# Mutating an antibody Fv against a Spirochaetota carrier domain-containing protein

The starting design was an antibody Fv that held the target's N-terminus between its two variable domains. The target was a carrier domain-containing protein from Spirochaetota, possibly just one domain of it.

Target: MNPSEKDIEQFIIIRDIISKVTKINKDEIMINSRLYEELKVDPFYSAEIKLLIEEAFHVAINDIEVMNVANIRDIIEIVNEYLQSPDSDFD

Starting design: VH: QVQLVQSGAEVKKPGASVKVSCRASGYTITDFYISWVRQAPGQGLEWMGWILISERIIDYSQKLQGRVTMTTDTSTNTVYMELRTLQSDDTAVYYCARDPPEDVDEDDEDNQQVWGQGTTVTVSS VL: DVVMTQSPLSLPVTLGQPASISCRSSQSRRHSNSNTDRNWFQQGPGQSPRRLIYKLSIRDSGVPDRFSGSGSGTDFTLKISRVEAEDVGVYYCMQTYNMTPTFGGGTKVEIK

A model of the two together, with the target as the first chain:
């Protein structure tokens, strides 16, 4: 019933990025915490958080996909789709 | 040798809270996941949440988010689950379970999932 | 929201014969998740649940080798090669998708 080690590692990375940028205590950030409604993350930080996540996972996340992110679970799903996708950047 | 012993049956009224304890023996809780699962009468299993104590990471089911709190007391090797604002459809047997971390070897004694005996919570007016 | 569809709901079996229980996840993406862990649980009458299989095909400690798990894509199966009297009870599939475990509705195994 527990998550995989990979999932936990991804959560910790994303949580710590959000905590560092926003100064929210990392112990208050849960997988299902709603970033804007519950944690009160200022949208001003969204671009910096996205860049740090992209750098940490070596992915390039489409801006349209991040518009509907509610929590870290949504971010993990997006990251894993990019990590599992075949290389689609053929010219 | 590894055991999870839960607190006794509870009868509650709608709107009350319940706090179920899960005491571990034969191991130290900090290195394992503790999950909570409930089962309504005649129904299947419903996951409620898990806690990884060493990393201070908790996840709750989205259905129960806001009504459930999981806490620990490492001095008594005990995990607690509190469910607030009880309604009649919260009537169930509540189980705690120990899950090993994924990195435990298949042959390790610690790789076994262990369940508590269950705690019956009845919510009736 | 992931839905786990388990079949059959009731499975009367003869002692010593094989049994098979199927589970389908509504998660529709073929390749989508290293985050998925597929499990089988057993619950005997009046007992707590017990994990039988995790990571699709790995038996938990103390689980007899007559239990096996397999599957591909959204479908996975529990097989009991020779049903014994102690195997009666309800069997649940479970999948963890994106850190969320979801149980199937259960299959009641009975000796006929």

Numbering runs sequentially along each chain. Target M1 sat among framework and CDR3 side chains. Heavy-chain W50 and I57 and light-chain M99 covered a hydrophobic patch formed by target P3, I8, F11, I12 and I31, while heavy-chain R56 and D59 formed salt bridges with target D27 and R73.

Every structure, gain, loss and tie below was computed, not measured. Each design was made from the best one so far, called the template.

## Design 1: heavy-chain I58→L, light-chain T96→V/M99→F

I58 grazed target M30 and I31, T96 grazed target M1 and N2, and M99 lay against target P3, D7 and I31. For this combination, predicted binding improved, and it became the template.

F99 additionally reached target I8, F11 and I76, and V96 settled against target M1. The aromatic ring probably filled the hydrophobic patch better, though its effect was not isolated.

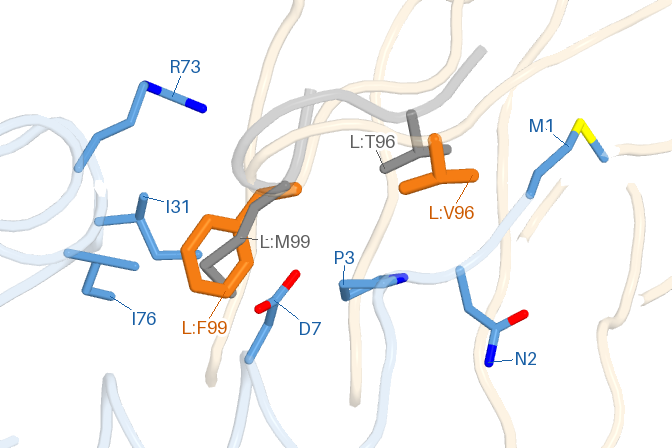
Light-chain M99→F/T96→V near target M1, P3, I31 and I76, with old side chains gray, new ones orange and target residues blue. In every panel, a dashed line is a polar contact in that particular model; only those that persist from model to model count as bonds in the text.

## Design 2: light-chain N35→R/T100→Q

N35 only brushed target S4 and K6, while T100 hydrogen-bonded to target R73. With both mutations made, binding was expected to improve, and both were carried forward.

R35 formed salt bridges with target D7 and E77 and touched N80. Q100 rested against target R73 without the hydrogen bond. A long cation reaching two carboxylates seemed the likelier source of the gain.

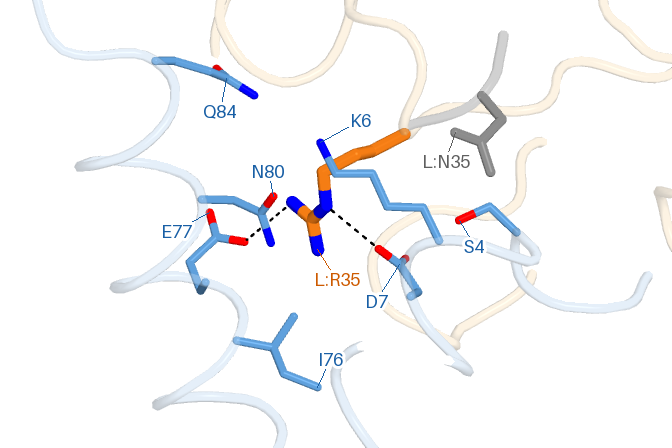
Light-chain N35→R near target D7, E77 and N80.

## Design 3: light-chain M94→Q/V96→L/N98→D

M94 and V96 flanked target M1, and N98 hydrogen-bonded to target R73. This variant was predicted to bind far worse and was dropped.

Q94 hardly reached target M1, and L96 shifted to target N2 and P3. D98 gained a salt bridge with target R73 but sat near E77. Repulsion there and a looser methionine pocket may both have hurt.

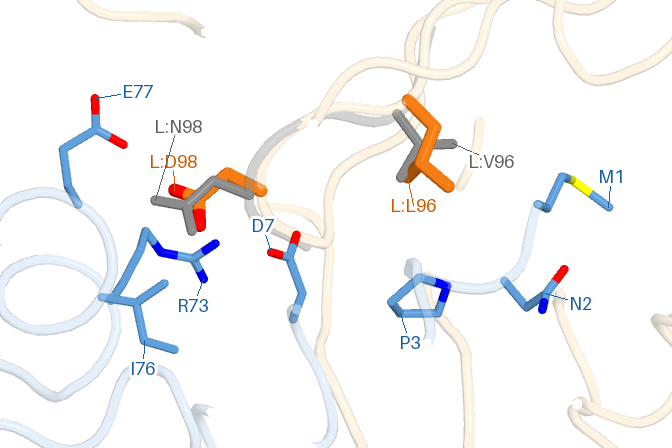
Light-chain N98→D/V96→L near target N2, P3, R73 and E77.

## Design 4: heavy-chain E102→D/D107→Y, light-chain S34→A

E102 hydrogen-bonded to the backbone of target E5, close to its negative charge. D107 and S34 had no lasting contacts. The computed verdict was neutral, so the template stayed.

The shorter D102 kept that bond, avoided the like charge and added a hydrogen bond to target N2, apparently for little net benefit. Y107 and A34 remained unengaged.

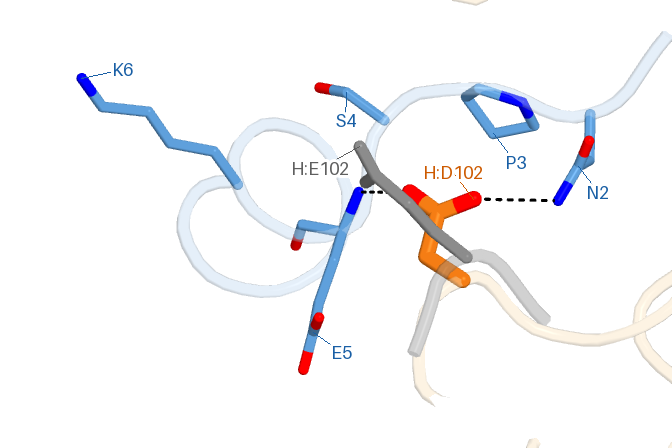
Heavy-chain E102→D near target N2 and E5.

## Design 5: heavy-chain I57→T/D59→E, light-chain F99→I

I57 covered target I8, F11 and I12, D59 paired with target R73, and F99 spanned the hydrophobic patch. Here the predicted consequence was weaker binding, and nothing was kept.

T57 hydrogen-bonded to target R15 but lost I8 and I12. E59 traded its salt bridge for a bond to the backbone of target I31, and I99 fell short of target I76. The new polar contacts probably could not repay those losses.

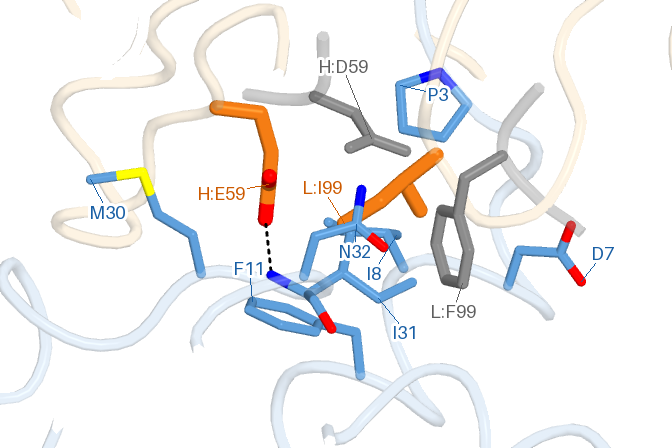
Light-chain F99→I and heavy-chain D59→E near target I8, F11, M30 and I31.

## Design 6: heavy-chain E102→D, light-chain S34→A

E102 again started against target E5, and S34 without a stable partner. Making just these two mutations would probably leave binding about the same, and neither was adopted.

D102 again bonded to target N2 and the E5 backbone. The match with design 4 suggested that heavy-chain D107→Y had mattered little.

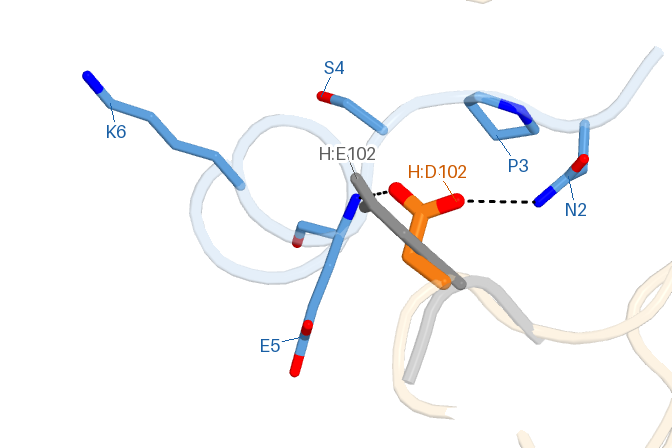
Heavy-chain E102→D near target N2, S4 and E5.

## Design 7: heavy-chain P101→R/E106→P, light-chain P101→F

Heavy-chain P101 skimmed target N2, E106 held no stable contact, and light-chain P101 touched target M1. The variant was predicted to bind better and became the template.

Heavy-chain R101 formed a salt bridge with target E5, light-chain F101 covered target M1, N2 and P3, and P106 stayed unengaged. Either the charge pair or fuller burial of the N-terminus could explain the gain.

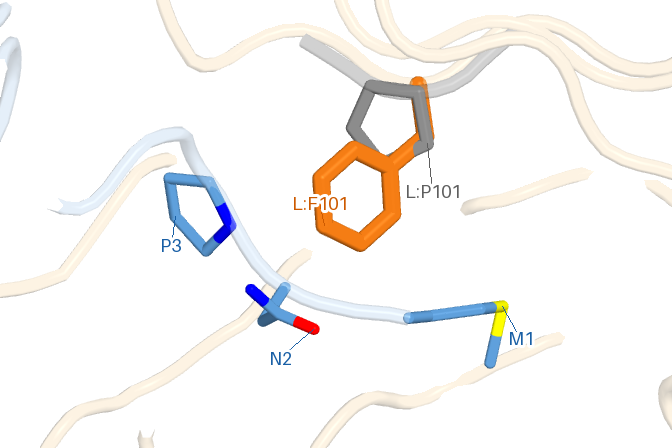
Light-chain P101→F near target M1, N2 and P3.

## Design 8: light-chain F99→L/F101→P

F99 contacted target D7, I8, I31 and I76, and F101 lay along the target's N-terminus. The computed verdict was a loss, so both phenylalanines stayed.

L99 picked up target P3 but lost I76, and P101 reached only target M1. The smaller side chains likely filled these spaces less well.

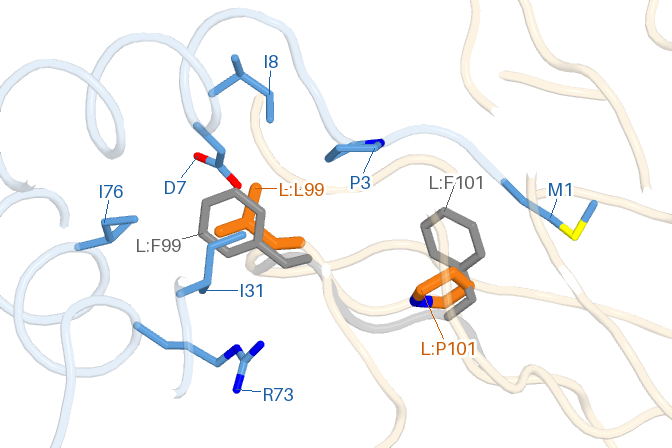
Light-chain F99→L/F101→P near target M1, P3, I31 and I76.

## Design 9: heavy-chain Q113→E, light-chain Y97→F/F99→R

Q113 grazed target M1, Y97 hydrogen-bonded to target E77, and F99 occupied the hydrophobic patch. For this set, predicted binding fell sharply, and the template stood.

The complex could not be modelled reliably, so contacts offered no explanation. Burying arginine among nonpolar residues and removing the tyrosine hydroxyl were both plausible costs.

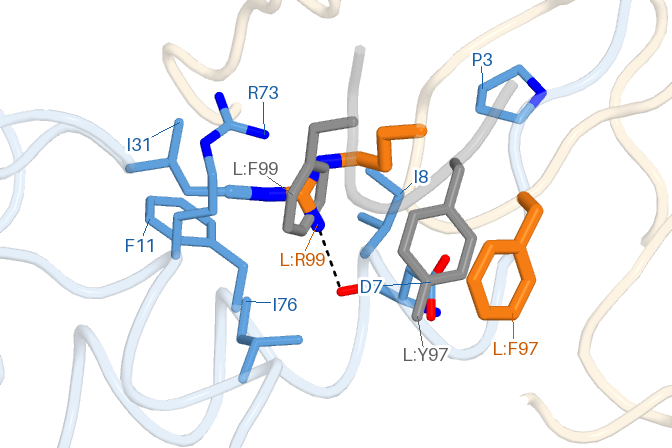
Light-chain F99→R/Y97→F with target I8, F11, I31 and I76.

## Design 10: heavy-chain W50→V/Q113→F, light-chain N98→Q

W50 covered target P3, I8 and I31, Q113 brushed target M1, and N98 hydrogen-bonded to target R73 and E77. These mutations would probably compromise binding severely, and they were rejected.

Neither V50 nor F113 held a contact and the Fv shifted, although Q98 still bonded to both partners. Losing the broad indole may have removed a support for the whole arrangement.

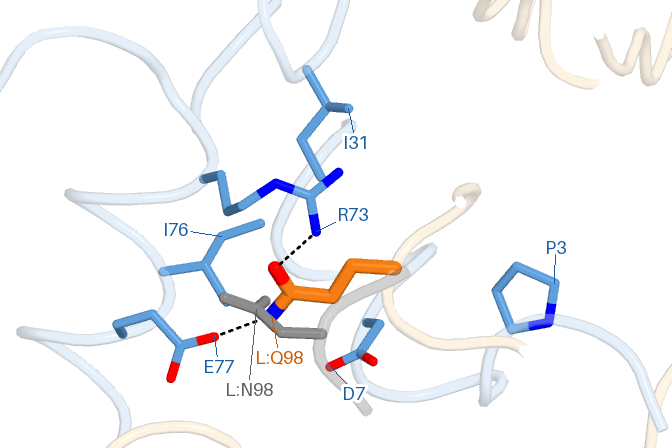
Light-chain N98→Q near target R73 and E77.

## Design 11: heavy-chain I57→P/R101→L, light-chain R35→G

I57 sat on the hydrophobic patch, R101 paired with target E5, and R35 with target D7 and E77. This variant was predicted to bind far worse and was discarded.

No trustworthy placement emerged, leaving the cause uncertain. Both arginines' charges were gone, and proline may have distorted CDR-H2.

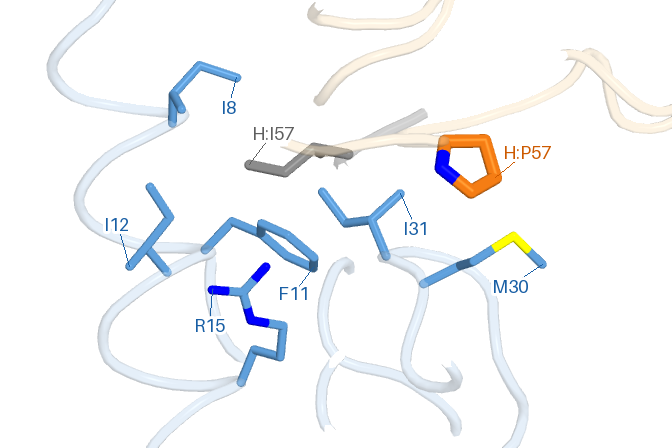
Heavy-chain I57→P with target I8, F11 and I12.

## Design 12: heavy-chain L58→M, light-chain R35→V/F99→H

L58 touched target M30, R35 bridged target D7 and E77, and F99 met target D7, I8, I31 and I76. The prediction came back as a loss, leaving the template unchanged.

M58 kept its contact, V35 disengaged, and H99 bonded to the backbone of target D7 but lost I8. The missing salt bridges and the more polar ring were the likely costs.

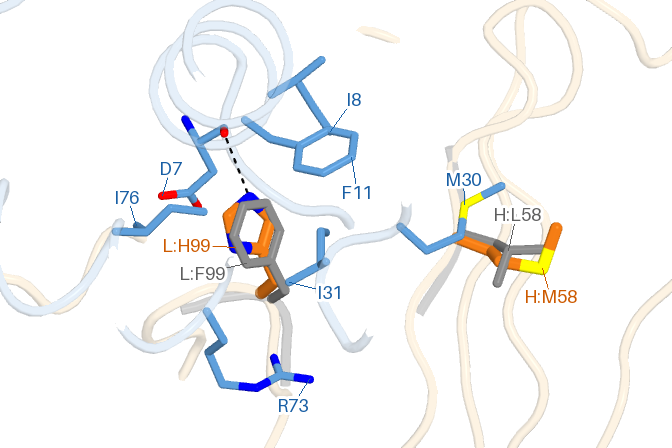
Light-chain F99→H and heavy-chain L58→M near target D7, M30, I31 and I76.

## Design 13: heavy-chain I57→Y/A97→T/D103→S

I57 contacted target I8, F11, I12 and I31, A97 grazed target M1, and D103 sat near the like charge of target E5. Modelled binding held about level, and none was kept.

Y57 retained those contacts except target I31, T97 met target M1, and S103 removed the charge conflict. Small gains may have offset losses, including the salt bridge from light-chain R30 to target E81.

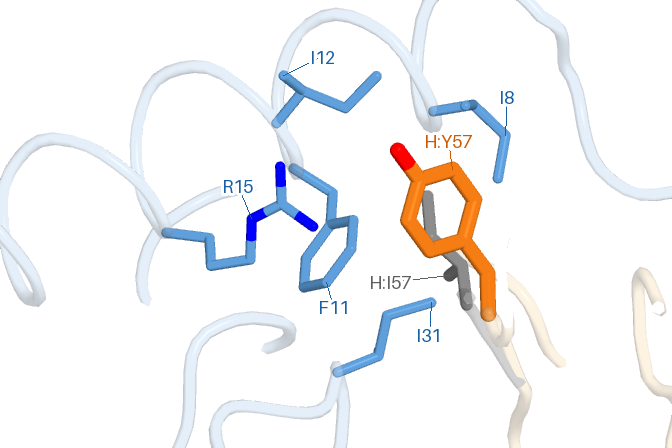
Heavy-chain I57→Y near target I8, F11 and I12.

## Design 14: heavy-chain E55→D/R101→P, light-chain Y97→H

E55 touched target I12 and made a backbone hydrogen bond to R15. R101 paired with target E5, and Y97 bonded to target E77. With these mutations, binding was expected to stay about the same, and the template remained.

D55 and P101 lost those interactions, while H97 kept its bond and light-chain H31 gained contacts with target E77 and E81. The arginine looked dispensable, hinting that light-chain F101 mattered more in design 7, though the new contacts may have compensated.

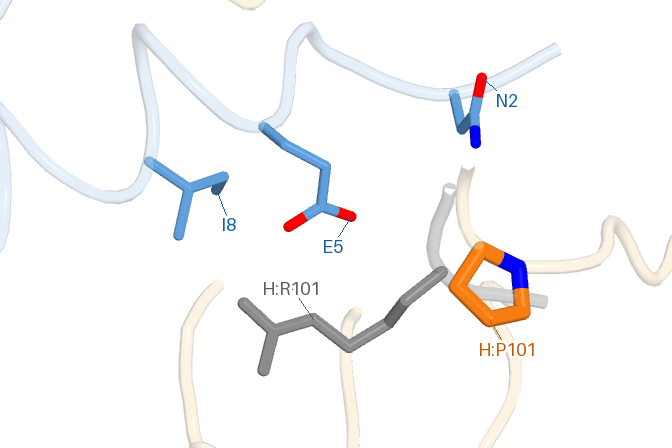
Heavy-chain R101→P near target N2 and E5.

## Design 15: heavy-chain W50→I/D99→L, light-chain R35→H

W50 lay over target P3, I8 and I31, D99 bonded to the backbone of target M1, and R35 bridged target D7 and E77. The variant was predicted to bind much more weakly and was dropped.

I50 reached only target P3, L99 lost the hydrogen bond, and H35 met target K6 and N80 without salt bridges. Several anchors had probably weakened together.

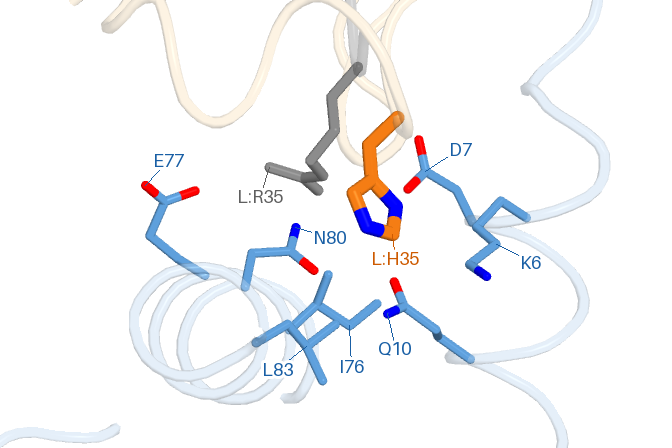
Light-chain R35→H near target K6, D7, E77 and N80.

## Design 16: light-chain V96→A/N98→L/F101→Y

V96 skimmed target N2 and P3, N98 bonded to target R73 and E77, and F101 covered target M1 through P3. The computed verdict was a loss, and none was carried forward.

A96 disengaged, L98 lost the bond to target E77, and Y101 bonded to the target's N-terminal backbone but left P3. Light-chain R35 also lost its salt bridge with target E77, so a poorer hold on that glutamate may have contributed.

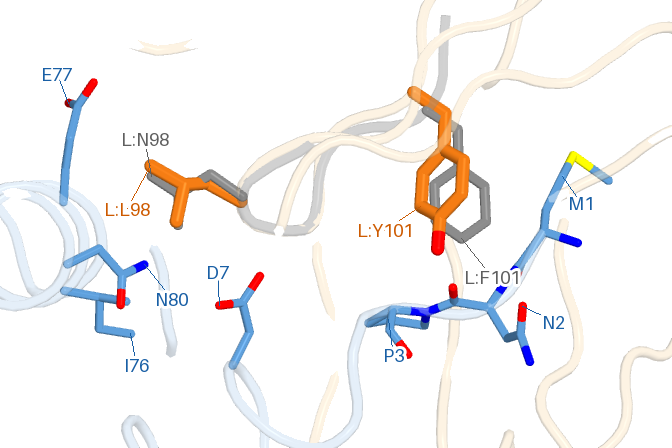
Light-chain N98→L/F101→Y near target M1, N2, P3 and E77.

## The best design and what this target wants

Design 7 was the best overall, with predicted binding far better than the start. It carried heavy-chain I58→L/P101→R/E106→P and light-chain N35→R/T96→V/M99→F/T100→Q/P101→F.

Final design: VH: QVQLVQSGAEVKKPGASVKVSCRASGYTITDFYISWVRQAPGQGLEWMGWILISERILDYSQKLQGRVTMTTDTSTNTVYMELRTLQSDDTAVYYCARDPREDVDPDDEDNQQVWGQGTTVTVSS VL: DVVMTQSPLSLPVTLGQPASISCRSSQSRRHSNSRTDRNWFQQGPGQSPRRLIYKLSIRDSGVPDRFSGSGSGTDFTLKISRVEAEDVGVYYCMQVYNFQFTFGGGTKVEIK

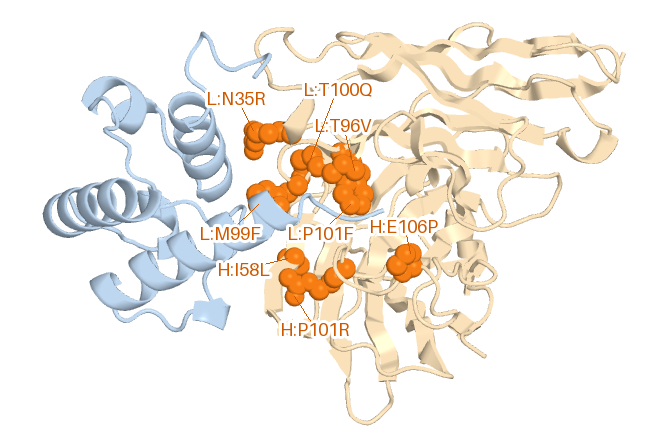
The final complex, with the target pale blue, the binder pale orange and side chains that differ from the start as orange spheres.

The predictions favored large nonpolar side chains over target P3, I8, F11, I12, I31 and I76: tryptophan at heavy-chain 50, isoleucine or tyrosine at heavy-chain 57, and phenylalanine at light-chain 99. Around target M1, they favored enclosure by light-chain M94 and F101, with heavy-chain D99 bonding to the target backbone.

At the charged edge, they favored light-chain R35 between target D7 and E77, a neutral amide like light-chain N98 between target R73 and E77, and heavy-chain D59 opposite target R73. Heavy-chain 101 to 103 tolerated the substitutions in the neutral designs.

Because mutations came in groups, these assignments remain inferences. On that basis, the predictions argued against shrinking the aromatic anchors, putting charged or small polar residues on the hydrophobic patch, removing light-chain R35, or adding an acid beside target E77.